A binder for this site on the LytR/AlgR family response regulator transcription factor from Emticicia faces a mixed surface: nonpolar strand residues lie beside polar loops and flexible, positively charged side chains. Covering the greasy part is attractive, but any polar group buried along with it needs a partner to replace water.

Target sequence: MDSLLSSFFQKEKLNLDNIVCLQGHVNYTKIYLLDRRPIMVAKTLKYFERTFVGTQLNRFYRPNKTFIINLDQVQSVEEINNVVLVELTNNIRLPISRRKKKDFIKLRDIN

Starting minibinder, 89 residues: MPTKKELLKKQGKIIRKALKEVMKEEGIESARFMLIPVKVENGKAYFDLWLISDDGEAIYVSGIEAPEEFKDVEVFVQSLEELEEILEQ

Predicted starting complex, target first:
Amino acid sequence: MDSLLSSFFQKEKLNLDNIVCLQGHVNYTKIYLLDRRPIMVAKTLKYFERTFVGTQLNRFYRPNKTFIINLDQVQSVEEINNVVLVELTNNIRLPISRRKKKDFIKLRDIN
Amino acid sequence: MPTKKELLKKQGKIIRKALKEVMKEEGIESARFMLIPVKVENGKAYFDLWLISDDGEAIYVSGIEAPEEFKDVEVFVQSLEELEEILEQ
């Protein structure tokens, strides 16, 4: 079921559970991993977003235009001046777009 | 103690330029922004610059560096108009 990602990950023997987040650039995506340096993939963020929806990997969520995050890697959430900030386990902090705020809060059963 | 205004006076021209480039690319005429502290390394503080459009879309712009003393300064939801006013001072 994760075969769409495995075309880039089979040689690296990567586990989807190790993905923290994906950061979009113009012509590539930077994938941040728990136990390794980030890797660069020649695909757009939109490619990954469609792939995750198509394979029903619901733990991957697009909070804003630039990132997809693994919801299992959210370390903390705070709200400052009506902006929701998420901190990931690799200490990256990023805002949730306003239109995504309500859905994100409902999705996060936060501890 | 260093302040948000001092940071913006030092780095505001770089921030303004980077924001305006993204605004032109995205077709955005007005925006707010934020700086999120990232790390301190080799005497410098590093920040992530985010653009916040009027409809609430968040777009990563670039990294911004400043002197280490600004490491704990947070700039959450600042308007570009207010930045212009600071730069005029």

All structures and outcomes here come from computed models of the interface, and none has been tested at the bench. Mutations are always in the binder, and each variant is compared with the baseline, the best design so far.

## D55Y

D55Y is computed to be unfavorable. Loop residue D55 hydrogen-bonds through its backbone to target R98, whereas tyrosine only grazes that arginine. The bond needs no particular side chain, so the loop may have shifted. The starting design remains the baseline.

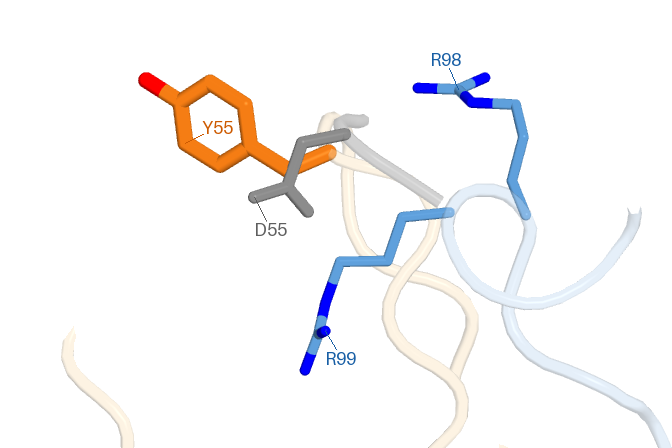
D55Y near target R98 and R99, with the old side chain in gray, the new one in orange and target residues in blue. Only one of the repeated predictions is pictured each time, with dashes for its possible hydrogen bonds; some don't hold up in repeat predictions, and the text doesn't count them.

## W50A

With W50A, the modelled interface deteriorates sharply. From strand 2, the tryptophan lies against target N64, T66, F67, L94 and P95. Alanine yields no reliable bound arrangement, probably because a methyl group cannot replace that broad ring surface.

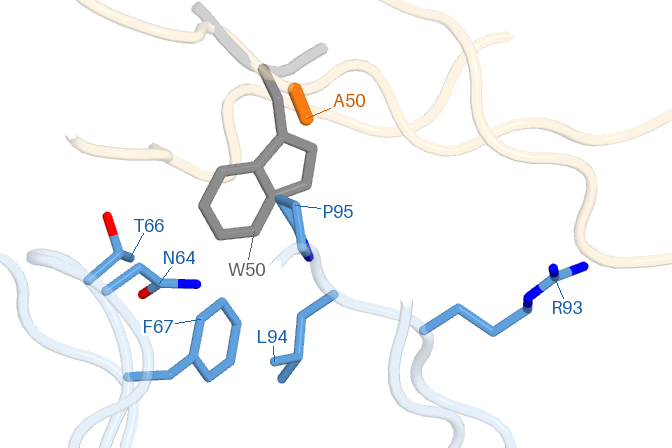
W50A with target N64, T66, F67, R93, L94 and P95.

## I59P

I59P is expected to reduce affinity severely, and the model cannot place the binder with confidence. I59, in strand 3, rests against target K65. Proline lacks an amide hydrogen and restricts the backbone, so it likely distorts a stretch where binder A58 and Y60 both hydrogen-bond to the target.

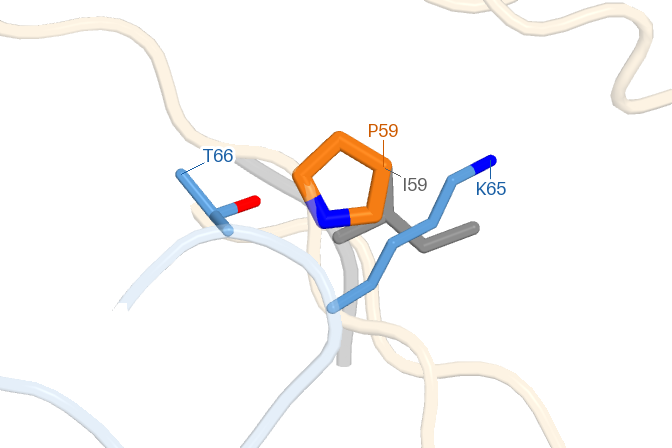
I59P beside target K65 and T66.

## G56A

The modelled interface deteriorates with G56A. This strand 3 position keeps its backbone hydrogen bond to target R98, and the new methyl touches that residue. Elsewhere, however, binder M34, P37 and V77 lose their contacts with target L85, R93 and V83, respectively. Even a small side chain may nudge the binder out of place.

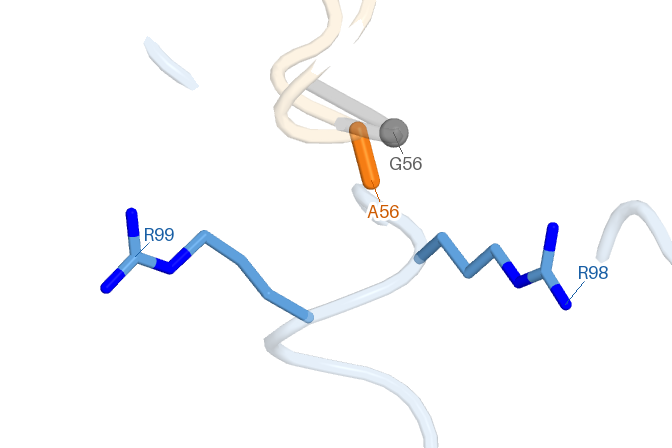
G56A next to target R98 and R99.

## W50Y

W50Y is computed to be unfavorable. Of the tryptophan's partners, tyrosine retains only target P95, and binder E57 also loses its hydrogen bond to target S97. Taken with the alanine result, this suggests that an aromatic ring helps but the larger indole is needed to span the patch.

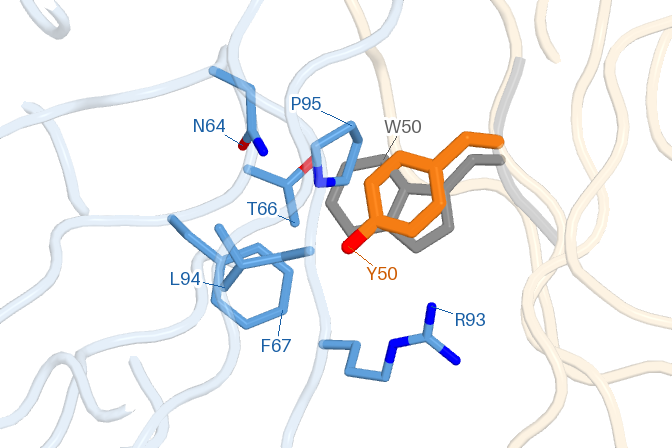
W50Y with target N64, T66, F67, R93, L94 and P95.

## Q78L

The modelled interface improves with Q78L. Neither side chain at this strand 4 position makes lasting contact with the target, so the effect is presumably indirect. Binder I36 and I52 gain nonpolar contacts with target L85 and V83, and binder R32 bonds to the backbone of target N81, while strand 3 loses several contacts with target K65. L78 joins the baseline.

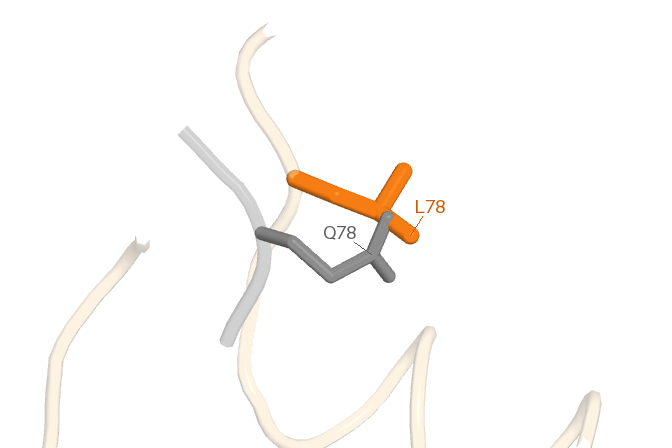
Q78L, with no target residue close enough to be drawn.

## R32Q and V75T

Together, R32Q and V75T leave predicted affinity about unchanged. In strand 1, glutamine gives up the arginine's bond to target N81. Loop residue V75 touches target I80 and L85, while the more polar threonine keeps only I80. Renewed contacts from binder A58 and I59 to target K65 may offset these losses. Neither mutation is kept.

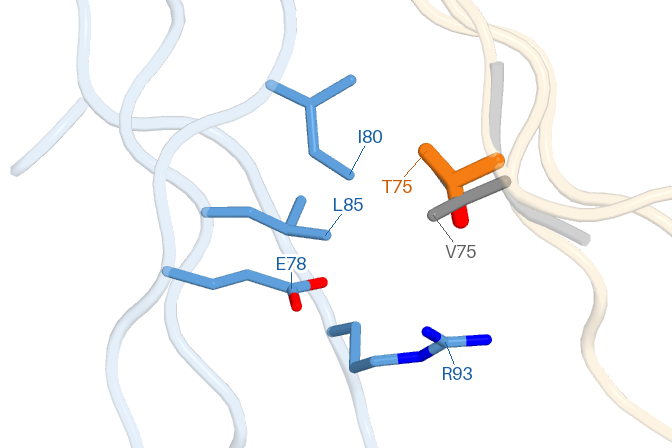
V75T among target E78, I80, L85 and R93.

## R32Q and I36T

The combination of R32Q and I36T is computed to be strongly unfavorable. Q32 now bonds to target R98 instead of N81. In strand 1, I36 lies against target L85 and R93, which threonine hardly reaches, and binder W50 loses target N64 and T66. Since R32Q was tolerated alongside V75T, the smaller, more polar T36 is the likelier cause, though it is not tested alone.

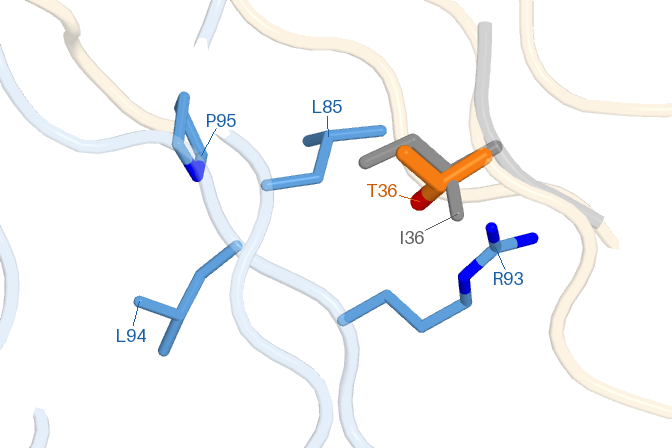
I36T with target L85, R93, L94 and P95.

## A58Q

A58Q is expected to reduce affinity substantially. In strand 3, A58 touches target P95 and hydrogen-bonds through its backbone to S97. Glutamine contacts target P95, I96 and S97 and bonds to the S97 backbone, but binder E57 no longer rests against target K65. The longer side chain may hold the strand away from its preferred position.

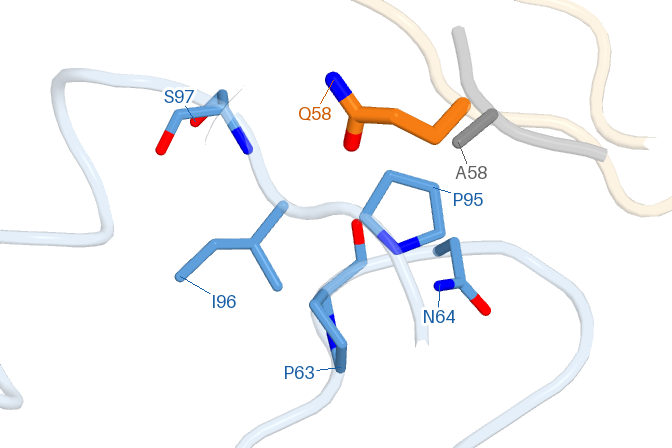
A58Q with target P63, N64, P95, I96 and S97.

## I52L and D55Y

Making I52L and D55Y together improves the modelled interface. In strand 2, leucine touches target V83 and P95 more lightly than isoleucine does, and Y55 only brushes target R98 and R99. The gains appear in strand 3: binder G56 forms a backbone bond with target R99, and binder E57 and A58 recover their bonds to the K65 backbone, although binder R32 loses target N81. The strand may be seating better, but this variant cannot separate the two mutations. Both enter the baseline.

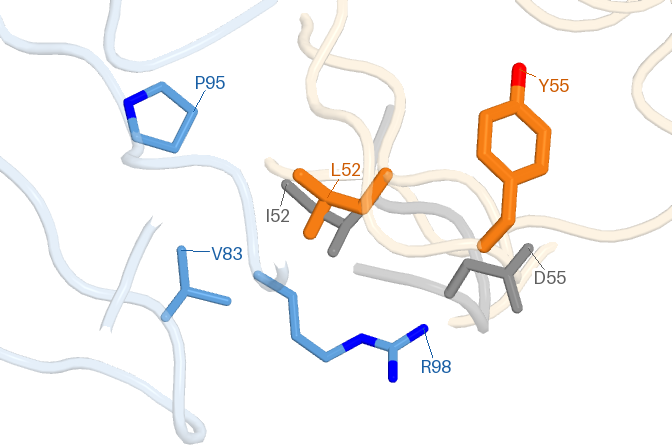
I52L and D55Y with target V83, P95 and R98.

## E57W

E57W is computed to be highly unfavorable, leaving no dependable binding arrangement. From strand 3, E57 lies along target K65 and hydrogen-bonds to its backbone and to target S97. Tryptophan is much bulkier and lacks the carboxylate, so it probably fits this polar spot poorly.

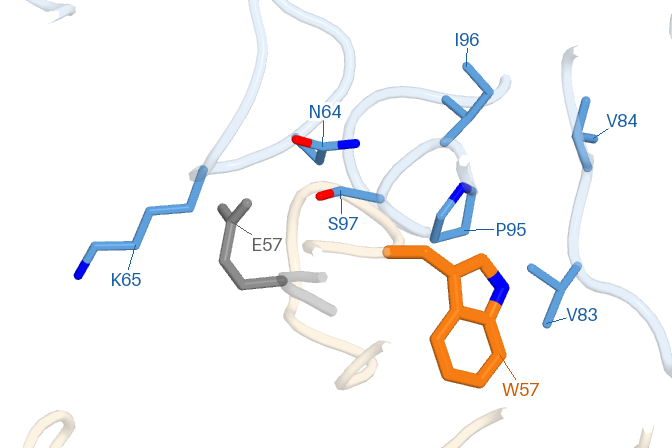
E57W laid onto the earlier design's pose, with target N64, K65, V83, V84, P95, I96 and S97.

## M34D and W50V

The modelled interface deteriorates drastically with M34D and W50V, and the binder's placement becomes uncertain. M34, in strand 1, covers target V83, L85 and P95, a nonpolar surface ill suited to aspartate. Valine removes the large ring at position 50. Given W50A, that loss could suffice, so the cost of D34 is unknown.

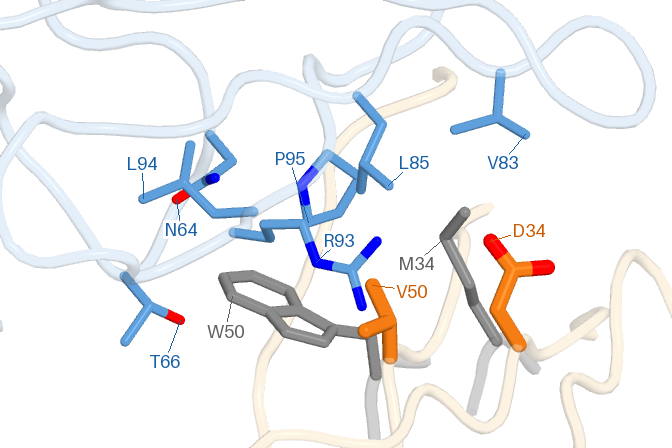
W50V and M34D laid onto the earlier design's pose, with target N64, T66, V83, L85, R93, L94 and P95.

## A58L

A large drop in affinity is expected for A58L. Leucine keeps the backbone bond to target K65 and the contact with P95, but touches I96 and loses S97. Contacts rearrange elsewhere too, with binder D54 losing target R98 and binder M34 losing L85. Polar glutamine and nonpolar leucine both fare badly here, which points to size as the problem.

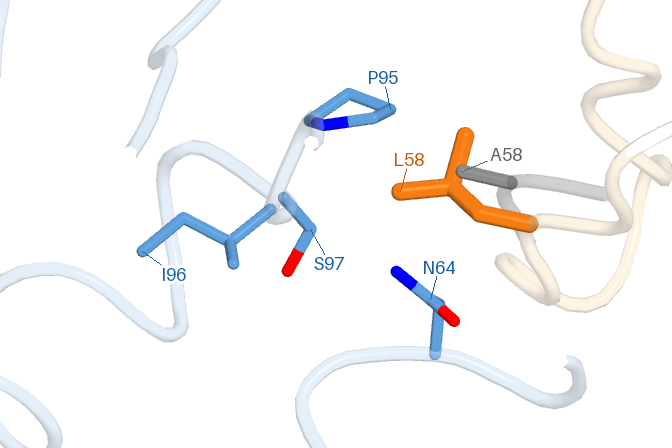
A58L with target N64, P95, I96 and S97.

## Y55D

Reverting with Y55D is computed to be roughly neutral. Aspartate replaces the tyrosine's glancing contacts with a salt bridge and backbone bond to target R99, but binder E57 loses its hydrogen bonds and binder I36 loses target L85. This suggests that I52L supplied most of the earlier pair's benefit. The baseline keeps Y55.

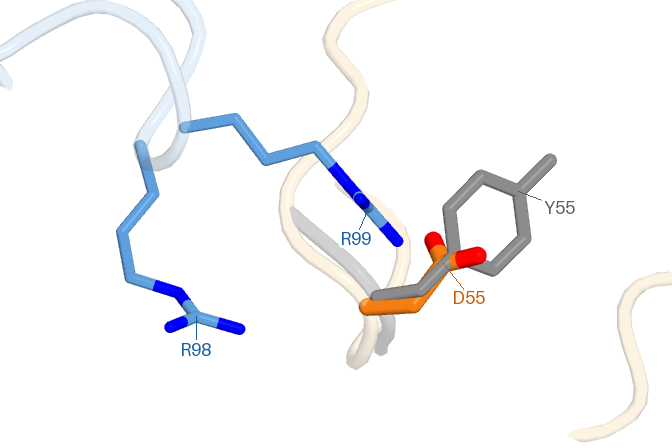
Y55D near target R98 and R99.

## I36D

I36D is expected to reduce affinity greatly. Aspartate forms a salt bridge with target R93 but abandons L85, while binder M34 loses target V83 and binder P37 loses its backbone bond to R93. As with threonine, the likely problem is lost nonpolar coverage, which the ion pair does not repay.

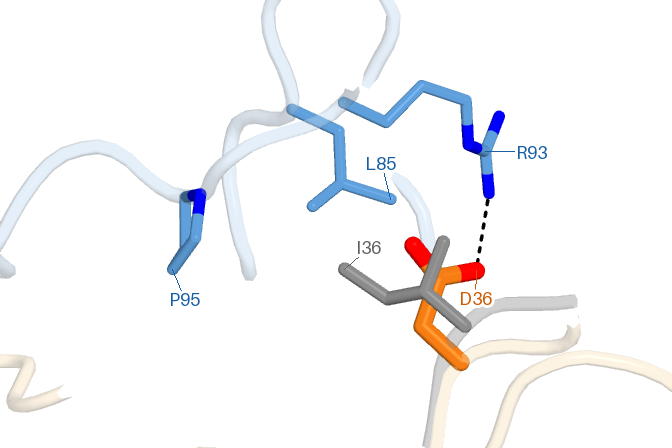
I36D with target L85, R93 and P95.

## E26Y

With E26Y, the modelled interface holds about steady. The salt bridge from helix 1 to target K65 gives way to tyrosine resting against the lysine. Binder E57 gains contact with target R99 but loses its bond to the K65 backbone. The charge pair appears replaceable, and the baseline retains E26.

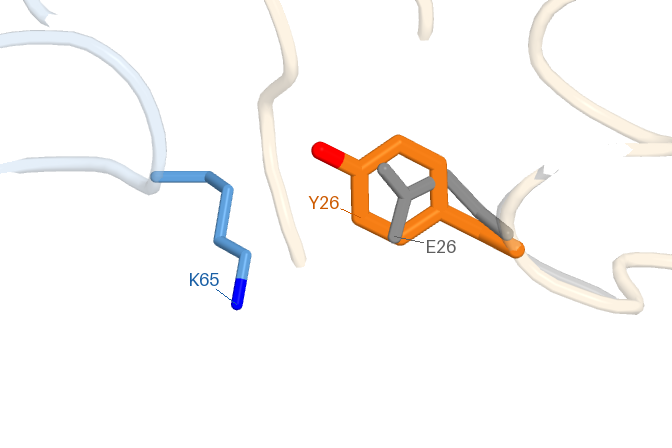
E26Y beside target K65.

## The resulting design

The best design carries I52L, D55Y and Q78L. Its interface is predicted with confidence and is computed to be far more favorable than the starting one.

Final sequence: MPTKKELLKKQGKIIRKALKEVMKEEGIESARFMLIPVKVENGKAYFDLWLLSDYGEAIYVSGIEAPEEFKDVEVFVLSLEELEEILEQ

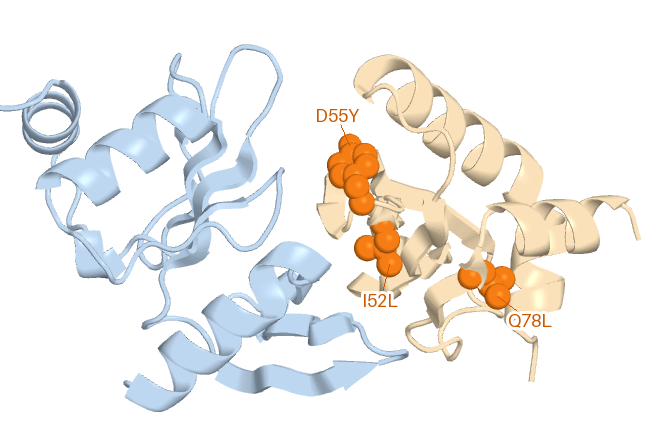
The final complex, with the target in pale blue, the binder in pale orange and side chains that differ from the start as orange spheres.

The predictions favor a nonpolar center, with tryptophan at binder position 50 spanning target N64, T66, F67, L94 and P95, and isoleucine at 36 against target L85 and R93. Binder M34 extends that coverage, though its contribution is not isolated. Leucines at 52 and 78 are favored, apparently for indirect reasons.

Along binder strand 3, the models prefer close backbone hydrogen bonding to target K65, T66 and S97 through R99, with glycine at 56, glutamate at 57, a small alanine at 58 and no proline at 59. Positions 26 and 55 are more forgiving in the final background. The changes to avoid are shrinking W50, adding bulk at 56 to 58, and trading the nonpolar side chain at 36 for a polar one, even when it offers a salt bridge.